A binder for this site on a DUF86 domain-containing protein from Spirochaetota faced a mixed surface, where acidic and basic side chains lay beside aromatic and aliphatic ones. It had to cover the nonpolar patches without stranding the nearby charges. All structures and binding outcomes here were computed, not measured.

The target sequence was: MGDLALENLQRDLGNLNSSLTWLRRSFERCTVLTIKDEYTDDEYDQFENLTSRYARTTDLLISKLFRSLDTVELTDSGSIIDAANRAEKRGIIDSVSALRELKDLRNEITHEYEPNDLKDLFAAVLEATPRVFSIAERFLQYCERYTRTS

The 92-residue starting minibinder, the initial working design, was: SEIEELIEELEELIKELGEKPNQSHLYYFKALKEVRRKARRLKRIAKEAGEDEKERLEKLARLLKIAMMLVKRGIRWAEEHEDGSDDEELEQ

Here is the predicted structure of the unmutated complex.
């Protein structure tokens, strides 16, 4: 039913907003850190929080939010590529390939545990996070049409 | 002894992860941090280890991969199911 789809979207939007709050907090804490070969345990913890919250936010967008919006708009999401194509047409993402770069980085977060590779991962996530903010903000703006009822 | 201590820690982490399925996103990312800390310890130990410790270091590496696999599966489960009921997971 349409009411169920809208309720699911509204729930997912709430989860997105919460996730963005935590991601923004970690991003701000990490932008002041120097990229270096060795980190203190506290610095590792700050970057770990950033990567965790980056992964959560990108997964919410790609695996849940895009699909919840499709359902509200009476479209079968199909594959993740089909959902990404629709997000691109809606102006939520710049391109499917740009989104794929963010998803590939998200997948690296749960695969990478070697110390030398973590430094490159942390730098990559720090660089990528503003693009996630941009996508999330455009998604929220697009969905205002469903949170502002007449 | 440090090698044996790390083996015991990893075996206990693996057991805990296996006994506590379907935990929160926060739980599994805390576990991920622990796996990464243990990986850093392994790297330090390997720099100073002799050839006679090679087999035990290989065991440590295998245990790290197992722990990481369990954490990865838990994270995927948590991300698929945290929207299912409510906000009682209290991730904040």
């Amino acid at each position: 039913m349409g009411d169920l789809a809208l309720e699911n979207l509204q729930r997912d939007l709430g989860n997105l907003n919460s996730s963005l709050t935590w991601l923004r907090r970690s991003f701000e804490r990490c932008t002041v850190l120097t990229i270096k070969d060795e980190y203190t345990d506290d610095e590792y913890d700050q970057f770990e929080n950033l990567t965790s919250r980056y992964a959560r936010t990108t997964d919410l967008l790609i695996s849940k939010l895009f699909r919840s919006l499709d359902t509200v708009e009476l479209t079968d999401s199909g594959s993740i590529i089909d959902a990404a194509n629709r997000a691109e047409k809606r102006g939520i993402i710049d391109s499917v390939s740009a989104l794929r770069e963010l998803k590939d980085l998200r997948n690296e977060i749960t695969h990478e545990y070697e110390p030398n590779d973590l430094k490159d991962l942390f730098a990559a996530v720090l660089e990528a996070t503003p693009r996630v903010f941009s996508i999330a903000e455009r998604f929220l703006q697009y969905c205002e049409r469903y949170t502002r009822t007449s | 002894s440090e090698i044996e201590e790390l083996i015991e820690e990893l075996e206990e982490l693996i057991k805990e992860l296996g006994e506590k399925p379907n935990q929160s996103h926060l739980y599994y990312f805390k576990a991920l941090k622990e796996v990464r800390r243990k990986a850093r310890r392994l790297k330090r130990i390997a720099k100073e280890a002799g050839e006679d410790e090679k087999e035990r270091l290989e065991k440590l590496a295998r245990l790290l991969k197992i722990a990481m696999m369990l954490v990865k599966r838990g994270i995927r489960w948590a991300e698929e199911h945290e929207d299912g009921s409510d906000d009682e997971e209290l991730e904040q």

The first variant changed the binder's L to I at position 64, E to Q at 80 and E to G at 91. The predicted outcome was no real change in binding. Branched I64 lost leucine's packing against target Y113, while binder F29 gained contact with target I109. Positions 80 and 91 had no steady partners before or after. The starting design was kept.

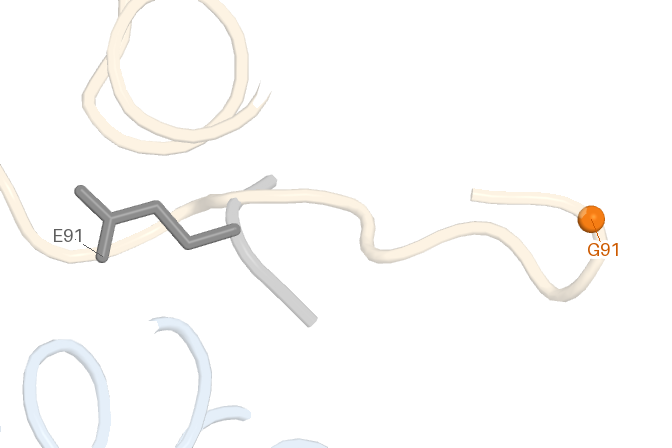
E to G at 91, old binder overlaid on the new pose, with the old side chain gray, the new orange and no target residue (blue in close-ups) near enough to draw. Each close-up shows one of several predicted models, with close polar atoms joined by dashes; the text counts only contacts that most of the models share.

With L to I at 32, K to Y at 72, R to W at 76 and D to E at 83, the variant probably bound worse, by prediction. Loop residue D83 had engaged target N15 and K64, while the others had made little or no contact. The variant could not be placed reliably, leaving the cause open.

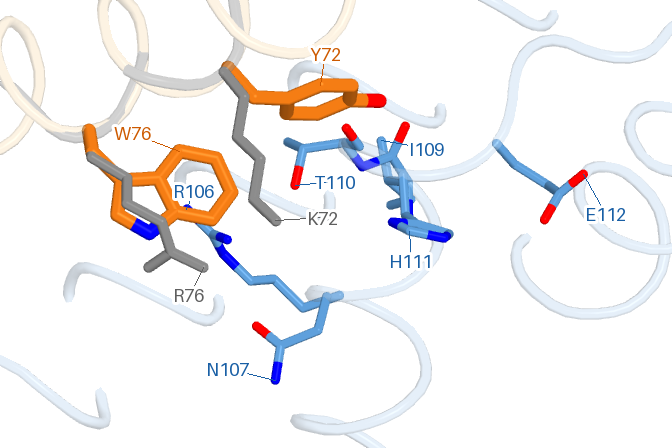
K to Y at 72 and R to W at 76, overlaid on the earlier pose near target R106, T110 and H111.

After K to V at 43, K to A at 65, M to T at 68 and E to D at 80, predicted affinity decreased. Binder K43 had hydrogen-bonded to target N116, and K65 and M68 in helix 3 had lain against target Y113. Shorter side chains may have uncovered that ring, though the new pose was uncertain.

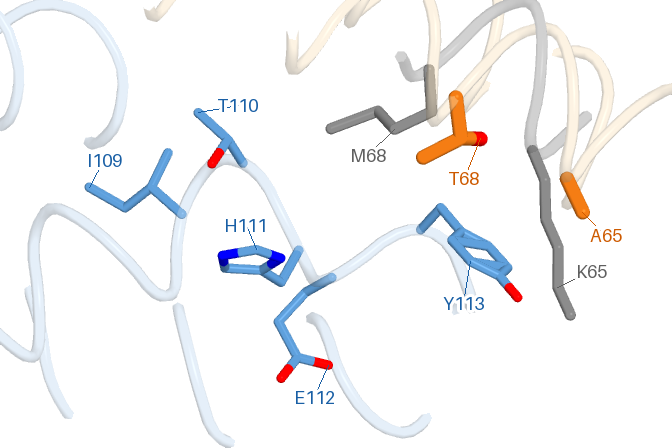
M to T at 68 and K to A at 65 near target T110, H111 and Y113.

A variant with F to D at 29, E to L at 79, E to R at 80 and Q to D at 92 was expected to bind less avidly than the working design. Binder F29 had rested on target S52, and E79 had paired with target R106 despite sitting near acidic D59. Losing either contact could have mattered, but no trustworthy pose emerged.

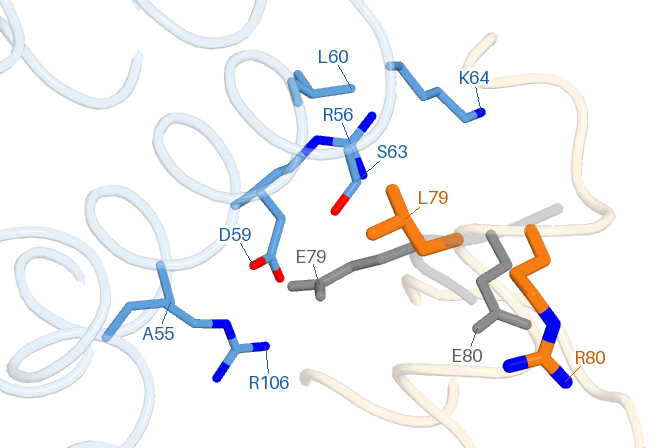
E to L at 79 and E to R at 80 near target D59, K64 and R106.

Substituting K to R at 33 and R to E at 36 gave a large predicted loss of binding. From helix 2, R36 had formed a salt bridge with target E48, packed against L118 and hydrogen-bonded to the backbone of I109 and E112. Glutamate would plausibly repel E48 and could not donate those bonds, though the variant's placement was unresolved.

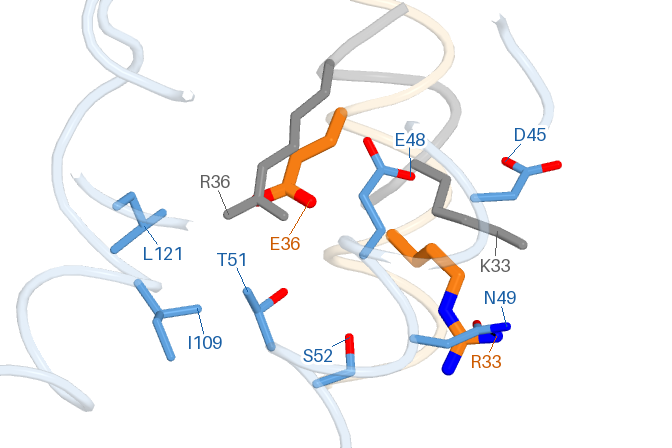
R to E at 36 and K to R at 33 near target D45, E48 and I109.

The variant with L to M at 32, A to S at 39, E to D at 80 and E to D at 82 was modelled as binding about equally. Binder M32 reached target T110, S39 lost alanine's contact with target Y113, and D82 preserved the salt bridge to target R56. Gain and loss may have cancelled, and the working design stood.

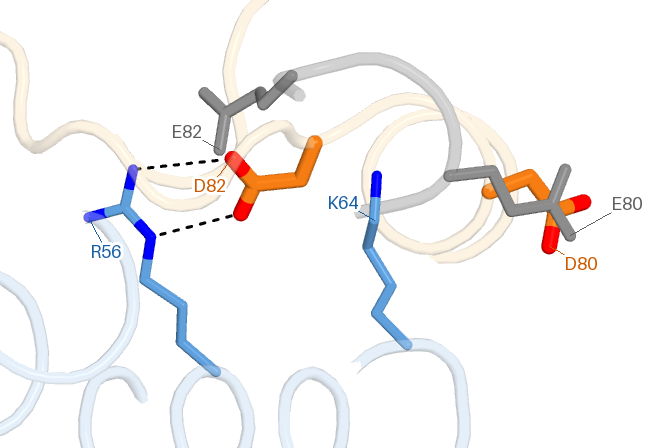
E to D at 82 and at 80 near target R56 and K64.

Following F to K at 29, K to F at 33, R to A at 36 and D to T at 83, computed affinity fell sharply. All had been interface residues, and alanine at 36 could not reach toward target E48 and L118 as arginine had. Without a dependable pose, the loss could not be apportioned.

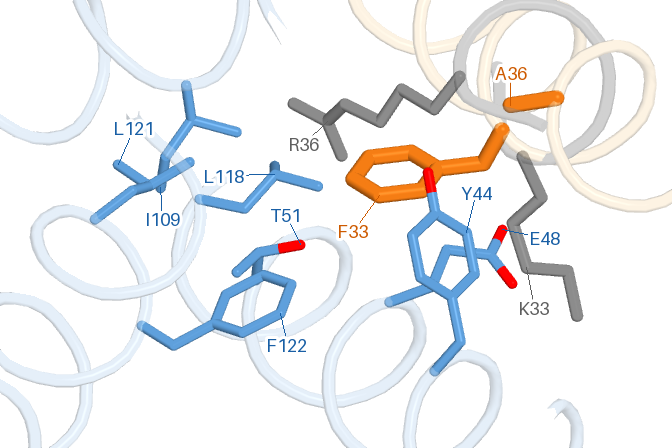
R to A at 36 and K to F at 33 near target Y44, E48 and L118.

Combining F to R at 29, K to R at 33, R to E at 36 and R to D at 40 was expected to make binding far less avid. Binder R36 and R40 had paired with target E48 and D41. The geometry was uncertain, but both charge reversals probably turned attraction into repulsion.

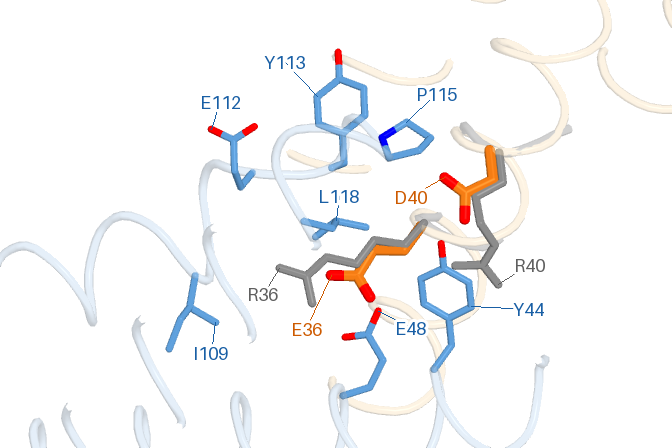
R to E at 36 and R to D at 40, overlaid on the earlier pose near target Y44, E48 and Y113.

The outcome of K to W at 43 and E to M at 79 was a predicted gain in binding. Binder W43 traded a hydrogen bond to target N116 for packing against E114 and P115; proline rings often suit aromatic partners. M79 gave up the salt bridge to target R106 but lay against D59 without a like charge. Either substitution could have helped, although leucine at 79, also neutral, had accompanied a loss. This became the working design.

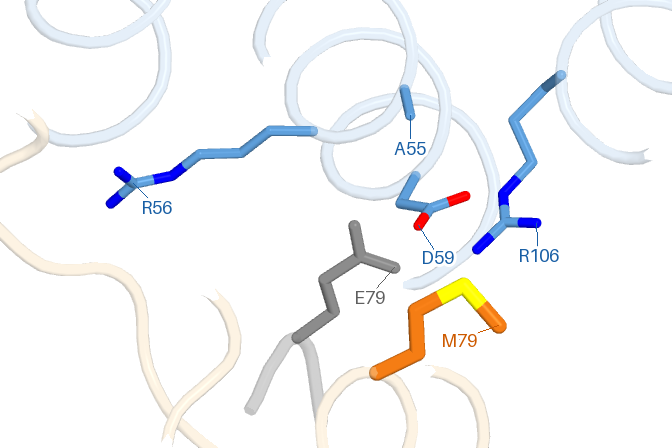
E to M at 79 near target A55, R56, D59 and R106.

With L to A at 32, R to K at 36, K to R at 65 and D to G at 87, the variant was predicted to bind worse. Binder K36 still paired with target E48 but lost arginine's backbone hydrogen bonds and its packing against Y113 and L118, suggesting that charge alone was insufficient. G87 also largely withdrew from target W22, and the bridge from binder R40 to target D41 disappeared.

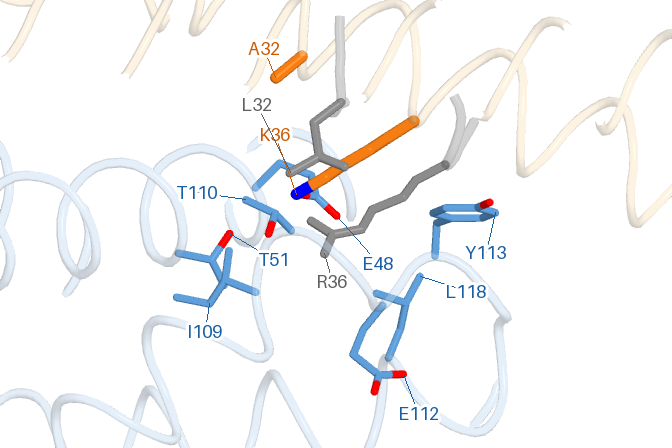
R to K at 36 and L to A at 32 near target E48, Y113 and L118.

After M to L at 68, D to E at 87 and E to D at 91, predicted affinity was maintained. Binder L68 covered target T110 and H111 as well as Y113, perhaps offsetting helix 4's lost contacts with target W22, R29 and R53. These substitutions were not carried forward.

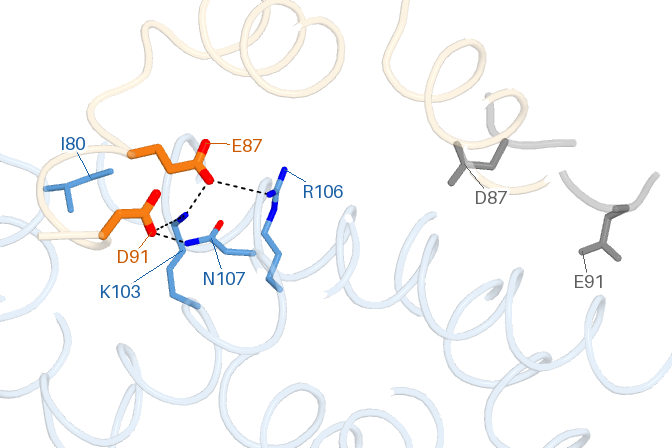
E to D at 91 and D to E at 87, old binder overlaid on the new pose near target I80, K103 and R106.

The variant with F to Y at 29, R to E at 40 and E to R at 91 was expected to bind much less avidly. Binder R40 had paired with target D41, and E91 with target R29 and R53, so both reversals risked repulsion. Tyrosine added a hydroxyl to the ring lying against target S52 and A55, but an unreliable pose left its effect unknown.

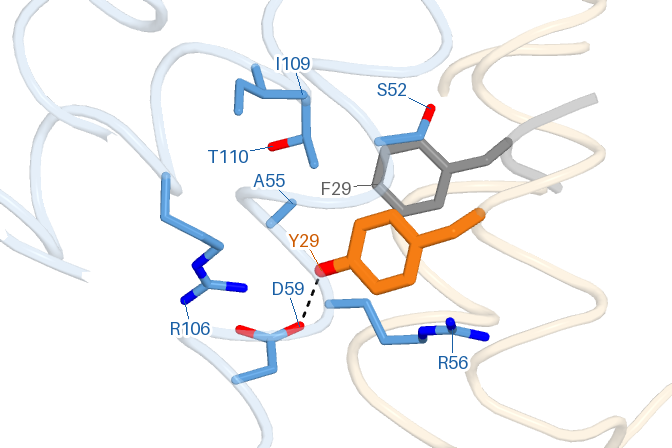
F to Y at 29 near target S52, A55 and I109.

Substituting F to L at 29, L to F at 32, R to Y at 36 and D to A at 83 brought a large computed loss of binding. Tyrosine may have been too bulky for arginine's place among target E48, Y113 and L118, especially alongside binder F32. No credible pose was available to confirm this.

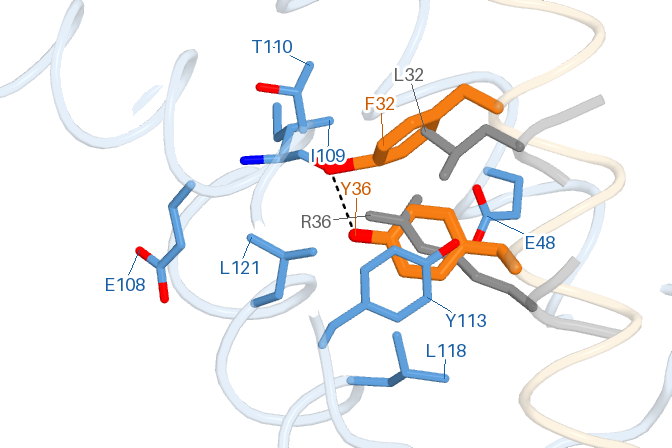
R to Y at 36 and L to F at 32 near target E48, I109 and L118.

With H to W at 25, R to H at 36, R to D at 76 and D to E at 87, the variant was predicted to bind far better. Binder H36 replaced the salt bridge to target E48 with a hydrogen bond, its compact ring still packing against Y113 and L118. W25 offered target R56 a broader aromatic face. Position 76, previously unpartnered, now formed a salt bridge with target R106, and E87 added one with target R53. No single substitution could be credited, and all were carried forward.

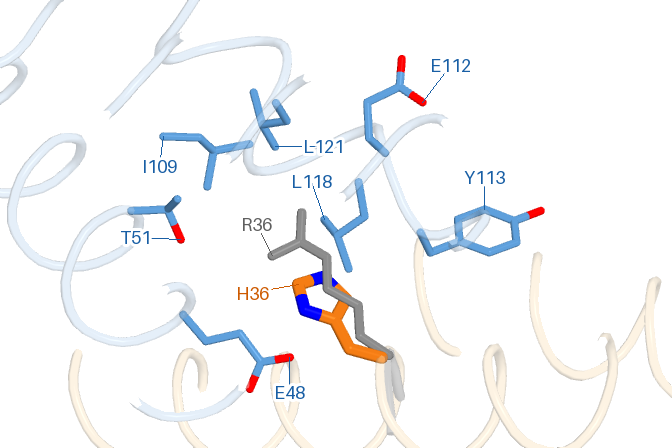
R to H at 36 near target E48, Y113 and L118.

Following A to E at 61, E to D at 82 and S to E at 85, predicted affinity increased. Binder D82 formed a salt bridge with target R56, and E85 added a backbone hydrogen bond to it, while E61 made no steady contact. A better-seated loop may have outweighed the contacts helix 4 lost with target R29 and R53. This became the working design.

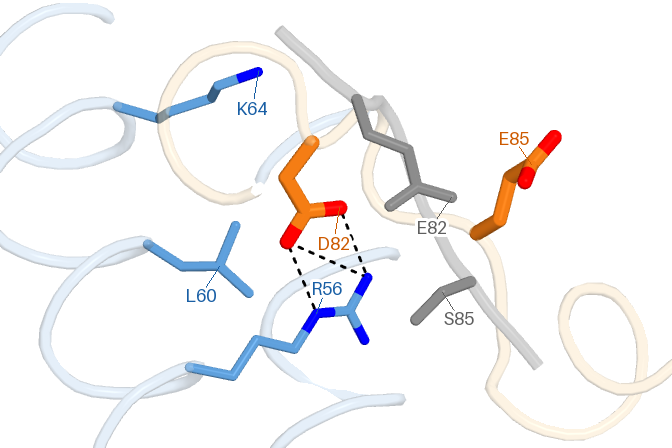
E to D at 82 and S to E at 85 near target R56, L60 and K64.

That variant was the best overall, predicted to bind far better than the starting design, with a confidently modelled interface: SEIEELIEELEELIKELGEKPNQSWLYYFKALKEVHRKARRLWRIAKEAGEDEKERLEKLERLLKIAMMLVKRGIDWAMEHDDGEDEEELEQ

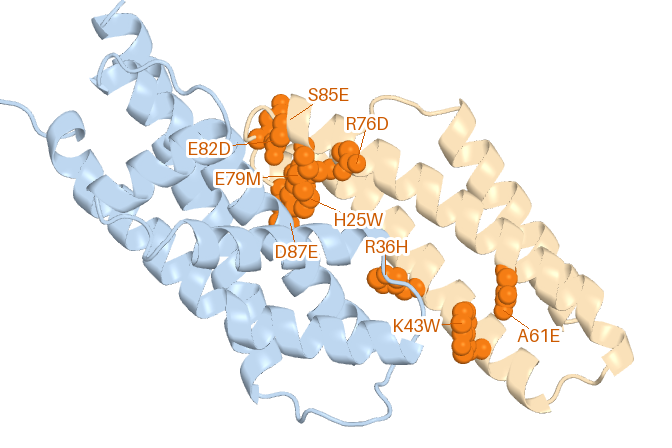
The final complex, target pale blue and binder pale orange, with side chains that differ from the start as orange spheres.

Taken together, the predictions favored a helix 2 with aromatics at binder positions 25, 29 and 43, over target R56, S52 and P115 respectively, and basic residues at 33, 37 and 40 facing target D41, D45 and E48. Position 36 suited histidine or arginine, which combined a polar bond to target E48 with packing against L118. In helix 3, they favored methionine or leucine at 68 against target Y113, methionine at 79 beside target D59, and aspartate at 76 for target R106. Acids at 82 and 87 complemented target R56 and R53. They most clearly disfavored variants with acids at 36 or 40, or alanine or tyrosine at 36, although each substitution was tried only alongside others.